Mutating a minibinder against a DUF6922 protein

The target is a DUF6922 domain-containing protein from unclassified Flavobacteriales.

Target sequence: MLIENLPKNIFWDIDFSRFDEIKNKRLIIERVFTMGDLADIHKTVQFYGIEIIKKEIVKAGFLDHKTLNWVSKLLSIPKTQFKCFIKIQSNQVHWNF

Starting binder: MSAKERIFVALLEIMTSILEAIERKFGSRMSEEERRELREIFFELLVELWDRAQERLDRAEAQ

This is the structural model for those sequences.
């Protein structure tokens, strides 16, 4: 199981006894890319495959600015395709006073 | 799996192994902050290496 090989400290808010890593793949991917080390990222990429990683990471609700930049470059996905980037830009448009 | 995807996974594996080897030899001498900085350096290196590798692979395929 992937989750057994990931650090529990980045999933502090999750009850692992009820955790389904197929149903929660977006949460796992988001947490690992935001808070994990390279070993954690490697395991996660091997488990889901790069195509699933790409599909899920663009739907992430929150990626900090550093992680968004890094993931965008690494996976060759323009920042404009990320849900969290679109959300930030919409807030900026509301600020144009 | 495409050739590019296999190379990407291989680069990720190699970078992970190098970082683990460094931490194994020097980890007891490193603070938590120094470990984070090293990890960030390796993330940046991975992006740079993969970006360069993709450019070379794309040119080879075009020819």
């Amino acid at each position: 199981m992937l989750i057994e090989n990931l650090p529990k400290n980045i999933f502090w808010d999750i009850d692992f006894s009820r955790f389904d890593e197929i149903k929660n793949k977006r949460l796992i991917i988001e947490r690992v890319f935001t808070m994990g080390d390279l070993a954690d990222i490697h395991k996660t990429v091997q488990f889901y495959g790069i195509e699933i990683i790409k599909k899920e990471i663009v739907k992430a609700g929150f990626l900090d600015h550093k992680t968004l930049n890094w993931v965008s470059k690494l996976l060759s996905i323009p920042k404009t395709q990320f849900k969290c980037f679109i959300k930030i830009q919409s807030n900026q448009v509301h600020w144009n006073f | 799996m495409s050739a590019k995807e296999r190379i990407f996974v291989a680069l990720l594996e190699i970078m992970t192994s190098i970082l683990e080897a460094i931490e194994r030899k020097f980890g007891s001498r490193m603070s938590e902050e120094e470990r984070r900085e090293l990890r960030e350096i390796f993330f940046e290196l991975l992006v740079e290496l993969w970006d360069r590798a993709q450019e070379r692979l794309d040119r080879a395929e075009a020819q």

Every structure and outcome here comes from prediction rather than measurement.

1. The starting binder is the first reference, the design to beat. L12V, E40I and F43Y alter its Leu12, which touches target Ile41, His42 and Val45; Glu40, which pairs with target Lys66; and Phe43, which rests against target Asp37, Leu38, Ile41 and Trp70. The design ranks lower and is dropped. No reliable binding arrangement emerges, so altered packing and the missing salt bridge are only suspects.

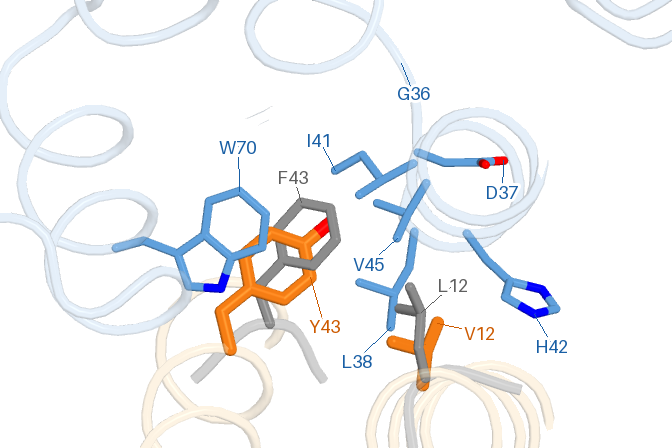
F43Y and L12V near target Leu38, Ile41, His42 and Trp70, with old side chains gray, new ones orange and target residues blue. Only one of the repeated predictions is pictured each time, with dashes for its possible hydrogen bonds; some don't hold up in repeat predictions, and the text doesn't count them.

2. R39K replaces an arginine that grazes target Gly36 and Asp37. Predicted binding is essentially unchanged, and the reference stays. The lysine only brushes Asp37, suggesting that the two positive side chains are interchangeable here.

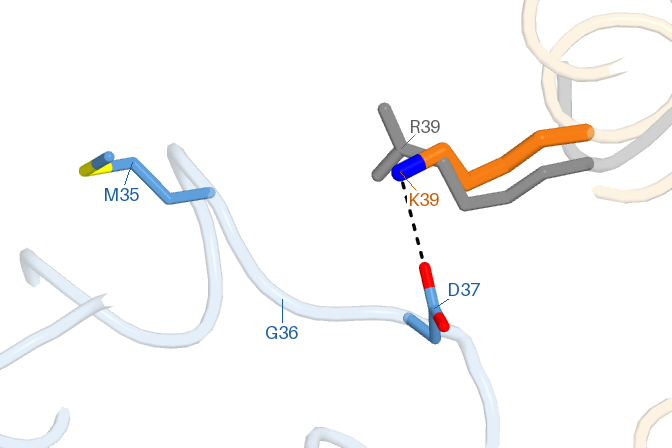
R39K beside target Gly36 and Asp37.

3. V47E puts a charge where valine contacts target Trp70, Lys73 and Leu74. The design ranks about level and is not kept. The glutamate contacts only Lys73, but forms a salt bridge that may offset the lost hydrophobic packing.

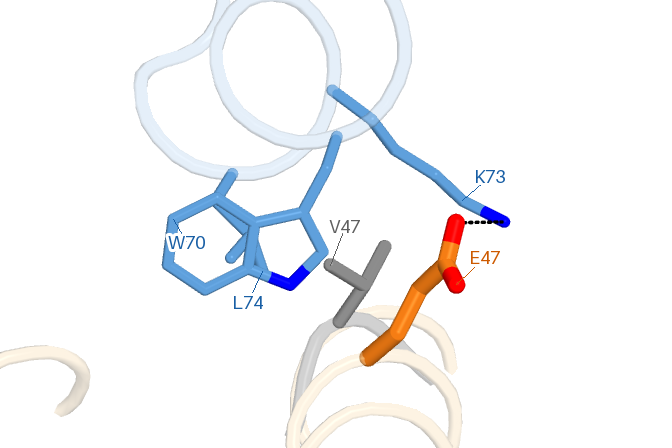
V47E with target Trp70, Lys73 and Leu74.

4. F42W enlarges a ring that just reaches target Leu38. The calculation shows no real preference, so phenylalanine remains. Tryptophan makes equally marginal contact, and its extra surface probably goes unused.

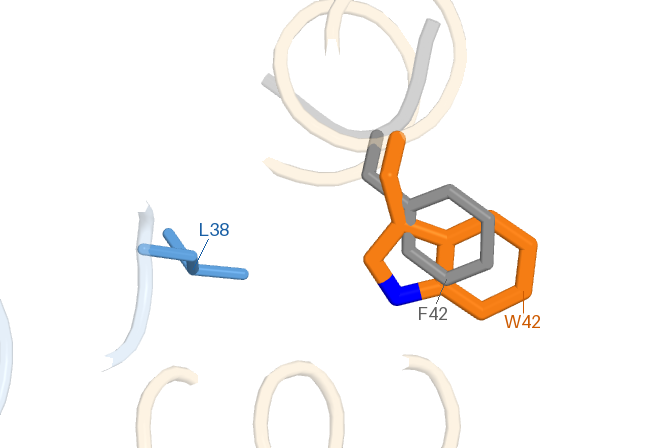
F42W near target Leu38.

5. F8L removes an aromatic ring lying against target Val45, Ile50 and Leu74. Predicted binding is stronger, and this design becomes the reference. Leucine retains only the Leu74 contact. A nonaromatic side chain may fit this hydrophobic patch more comfortably, though the contacts alone do not explain the gain.

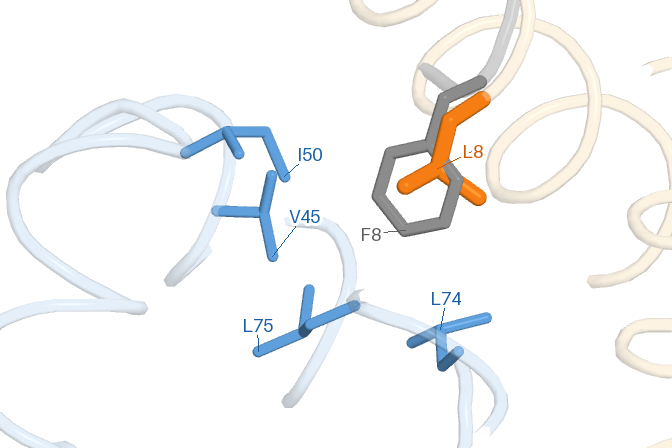
F8L among target Val45, Ile50 and Leu74.

6. L12N and E13Y change two neighbors that touch target His42, with the leucine also meeting target Val45. The pair is strongly disfavored by the calculation and discarded. The binder cannot be placed with confidence. A polar amide may be a poor substitute for leucine's hydrophobic surface, but the tyrosine could also contribute.

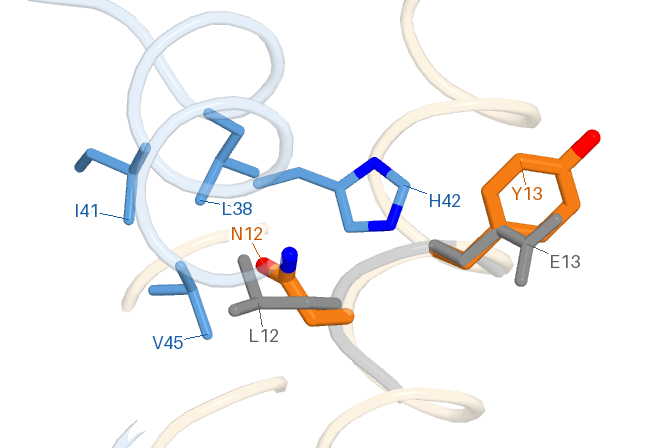
L12N and E13Y, laid onto the earlier design's pose, near target His42 and Val45.

7. V9I, R39V, E40L and L46F come together. Binder Val9 skims target His42, Val45 and Gln46, and Arg39 skims target Asp37, while Glu40 pairs with target Lys66 and Leu46 contacts target Leu74. The design ranks far lower, leaving the reference in place. There is no dependable model of the complex, although removing the salt bridge and crowding position 46 are plausible costs.

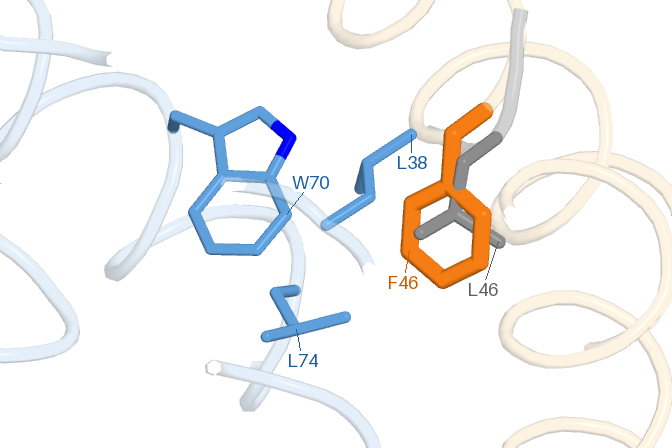
L46F with target Leu38, Trp70 and Leu74.

8. L12Y, F42T and V47L replace the leucine against target His42 and Val45, the phenylalanine bordering target Leu38, and the valine against target Trp70 and Lys73. Predicted binding is much weaker, and none is retained. As with the other Leu12 replacements, the binder's placement is uncertain. This suggests that the leucine matters, though none of these designs changes it alone.

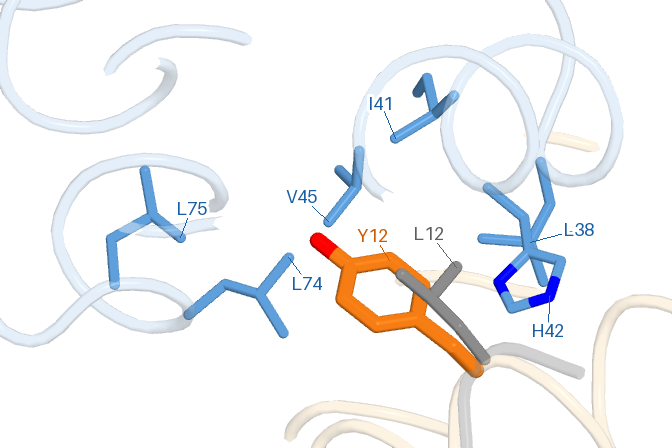
L12Y near target Leu38, Ile41, His42 and Val45.

9. F43R exchanges the ring that sits against target Asp37, Leu38, Ile41 and Trp70. The mutation is favored by the calculation and joins the reference. Arginine still contacts Leu38 and Trp70, its backbone preserves a hydrogen bond to Trp70, and binder Val47 regains contact with target Leu74. Arginine's long stem may supply enough packing while its positive tip suits the surroundings of target Asp37.

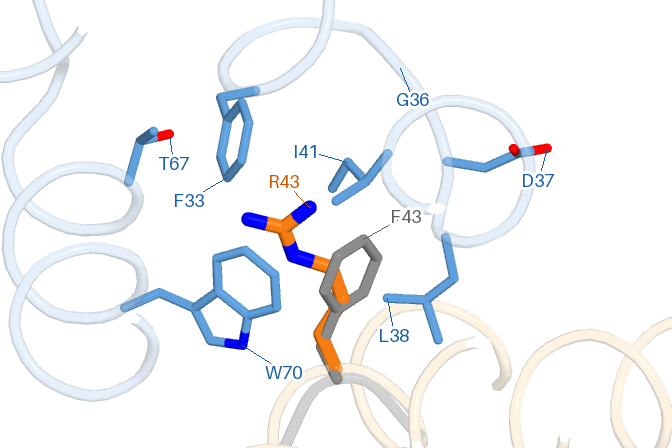
F43R near target Phe33, Gly36, Asp37, Leu38 and Trp70.

10. E5R, E13D, E44D and V47M span both binder helices. Glu5 touches target Ile50 near the like-charged Glu51, Glu13 meets target His42, Glu44 grazes target Trp70, and Val47 contacts target Trp70, Lys73 and Leu74. The combination ranks much lower and is set aside. Packing at positions 5, 13 and 47 persists, binder Asp44 has no lasting contact, and binder Asp51 gains a salt bridge to target Lys73. These changes do not account for the large drop.

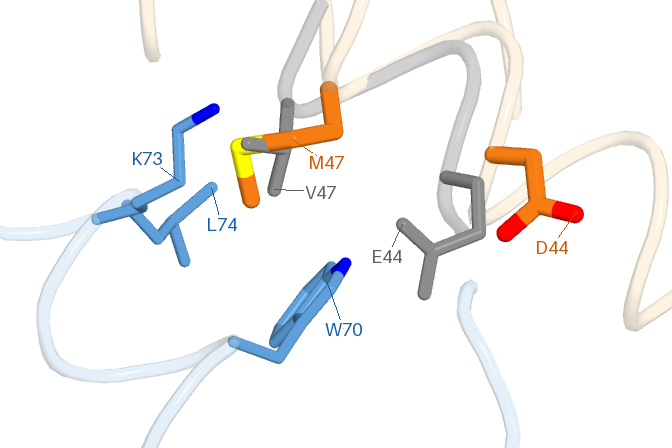
V47M and E44D beside target Trp70, Lys73 and Leu74.

11. T16K and E44V replace a threonine against target Ala39 and a glutamate at the fringe of target Trp70. The ranking hardly moves, so neither is carried forward. The lysine reaches target Leu38, Ala39 and His42, while the valine stays peripheral. The cost of partly burying a charge might cancel the added packing.

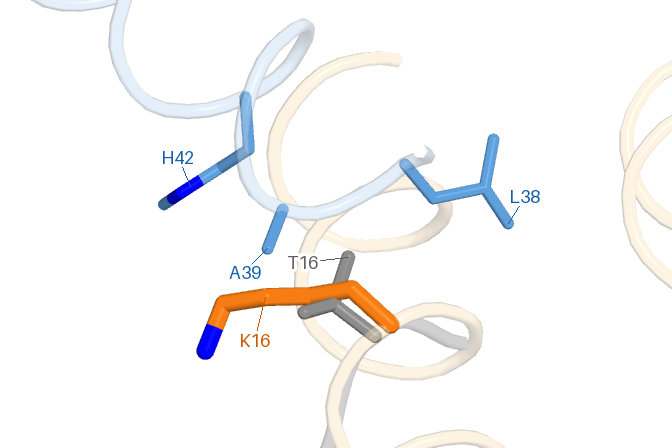
T16K with target Leu38, Ala39 and His42.

12. E13R reverses the charge of a residue resting on target His42. Predicted binding stays about the same, as does the choice of reference. Arginine also rests on His42, so this contact seems to depend little on the sign of the charge.

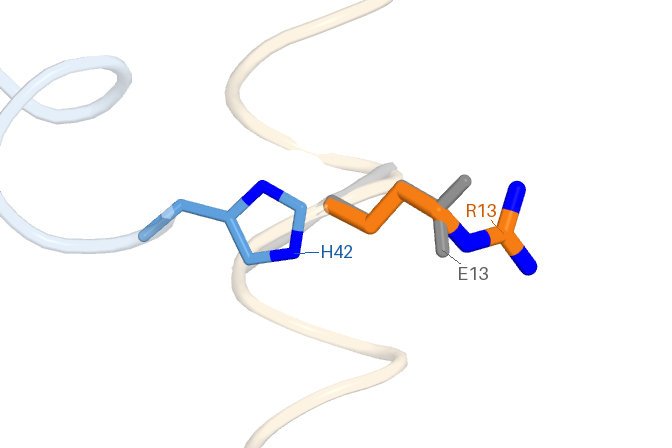
E13R beside target His42.

13. E5D, I7V and E20Q all lie in the binder's first helix. Glu5 contacts target Ile50 near Glu51, Ile7 has no consistent target partner, and Glu20 brushes target Ala39. The design ranks higher and becomes the reference. The aspartate keeps its neighbors and adds a salt bridge to target Lys54, while binder Met1 now meets Ile50. Contacts at positions 7 and 20 are unchanged, making the bridge a plausible explanation, though its effect is not isolated.

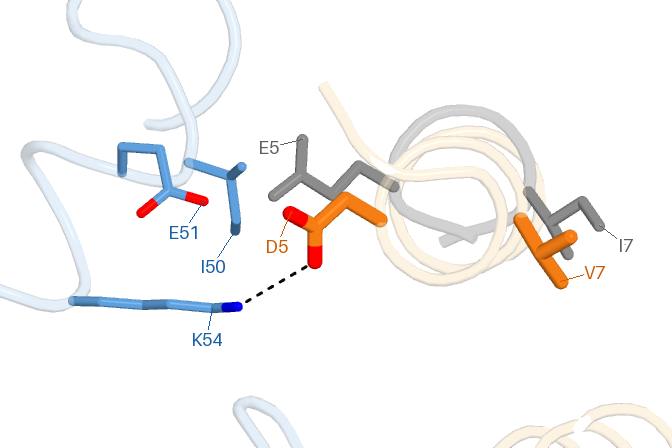
E5D and I7V, with target Ile50, Glu51 and Lys54.

14. L8M and E37R change a leucine touching target Leu74 and a glutamate with no regular target contact. Predicted binding strengthens, and both mutations are kept. Methionine spans target Ile50 and Leu74, and binder Trp50 gains a hydrogen bond to the backbone of target Lys73. Methionine may restore reach without phenylalanine's rigid ring. The arginine finds no steady partner, but its contribution cannot be excluded.

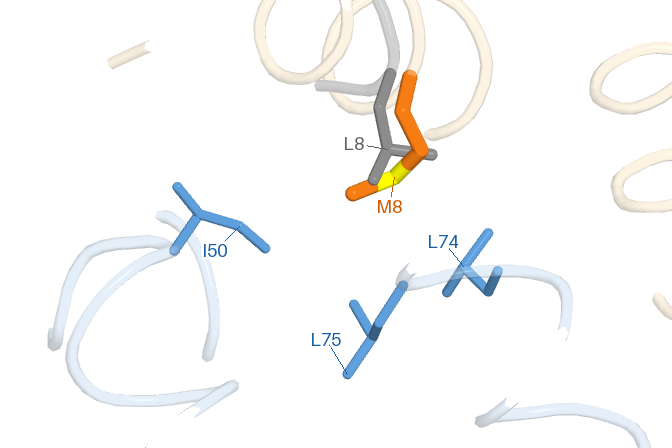
L8M near target Ile50, Leu74 and Leu75.

15. R39K and L46F replace the arginine skirting target Asp37 and the leucine against target Trp70 and Leu74. The calculation strongly disfavors the pair, and the reference stands. Lysine forms a salt bridge with Asp37 and phenylalanine adds target Leu38. However, binder Glu40 loses its bridge to target Lys66, Arg43 its backbone hydrogen bond to target Trp70, and Val47 its contact with target Lys73. Since R39K alone is neutral in design 2, the likelier cause is the bulky ring disturbing its neighbors.

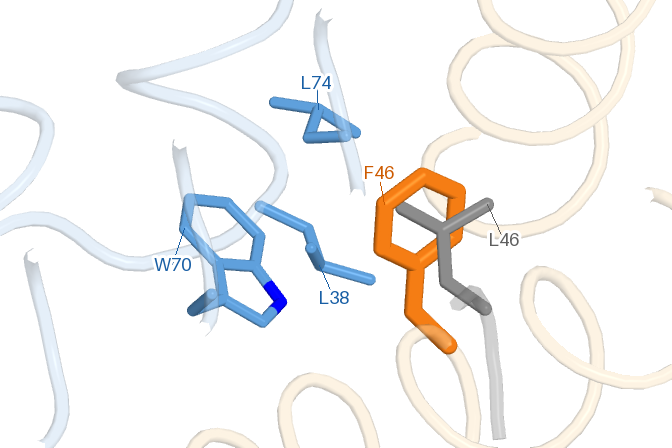
L46F among target Leu38, Trp70 and Leu74.

16. T16A, L19Q, F42I and L45A are combined. Binder Thr16 touches target Ala39 and hydrogen-bonds to the backbone of target Leu38, which binder Phe42 grazes; neither leucine has a steady target contact. The design ranks higher, and all the mutations enter the reference. Glutamine takes over the backbone hydrogen bond and meets target Asp37, while binder Ala16, Ile42 and Leu46 gather around Leu38. Binder Arg43 also bonds to the backbone of target Gly36. A closer fit around Leu38 probably helps, although no single mutation can be credited.

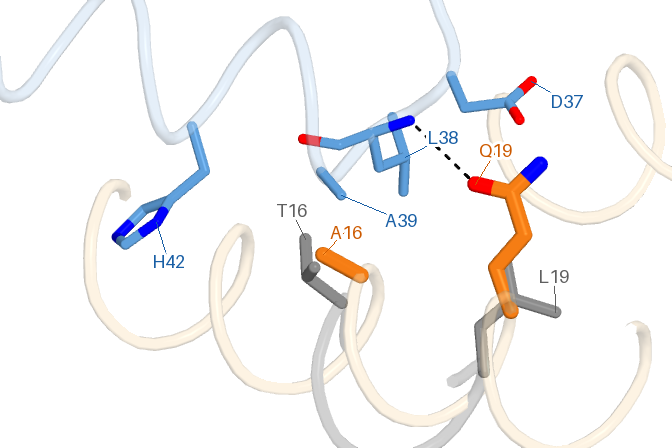
T16A and L19Q near target Asp37, Leu38 and Ala39.

Design 16 is the best overall, ranking far above the start with a confidently predicted interface. It carries E5D, I7V, F8M, T16A, L19Q, E20Q, E37R, F42I, F43R and L45A.

Final binder: MSAKDRVMVALLEIMASIQQAIERKFGSRMSEEERRRLREIIREALVELWDRAQERLDRAEAQ

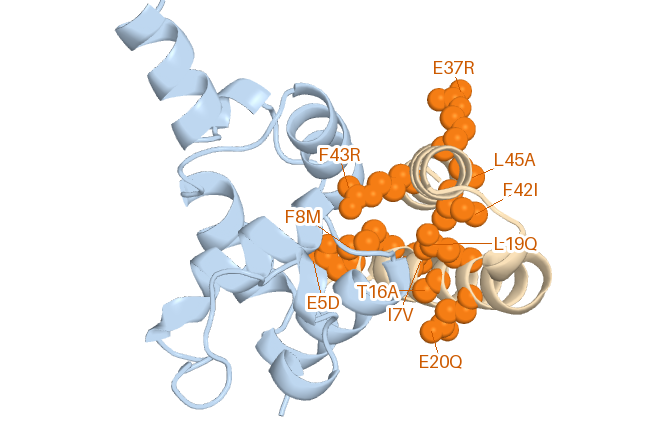
The final complex, with the target pale blue, the binder pale orange and side chains that differ from the start as orange spheres.

Against this target, the predictions favor nonaromatic hydrophobic side chains at three binder positions: Met8 against target Ile50 and Leu74, Leu12 against target Leu38, Ile41 and His42, and Leu46 against target Leu38 and Leu74. Binder Ala16 and Ile42 complete the packing around Leu38.

The favored designs also offer acids at positions 5 and 40 to target Lys54 and Lys66. In the final model, binder Gln19, Arg43 and Trp50 hydrogen-bond to the target backbone, and Gln54 to target Ser76.

The calculations argue against phenylalanine at position 46 and against replacing Leu12 or Glu40, although that evidence comes from combined mutations. Extra contacts are not sufficient in themselves, so judge each one alongside what the rest of the interface loses.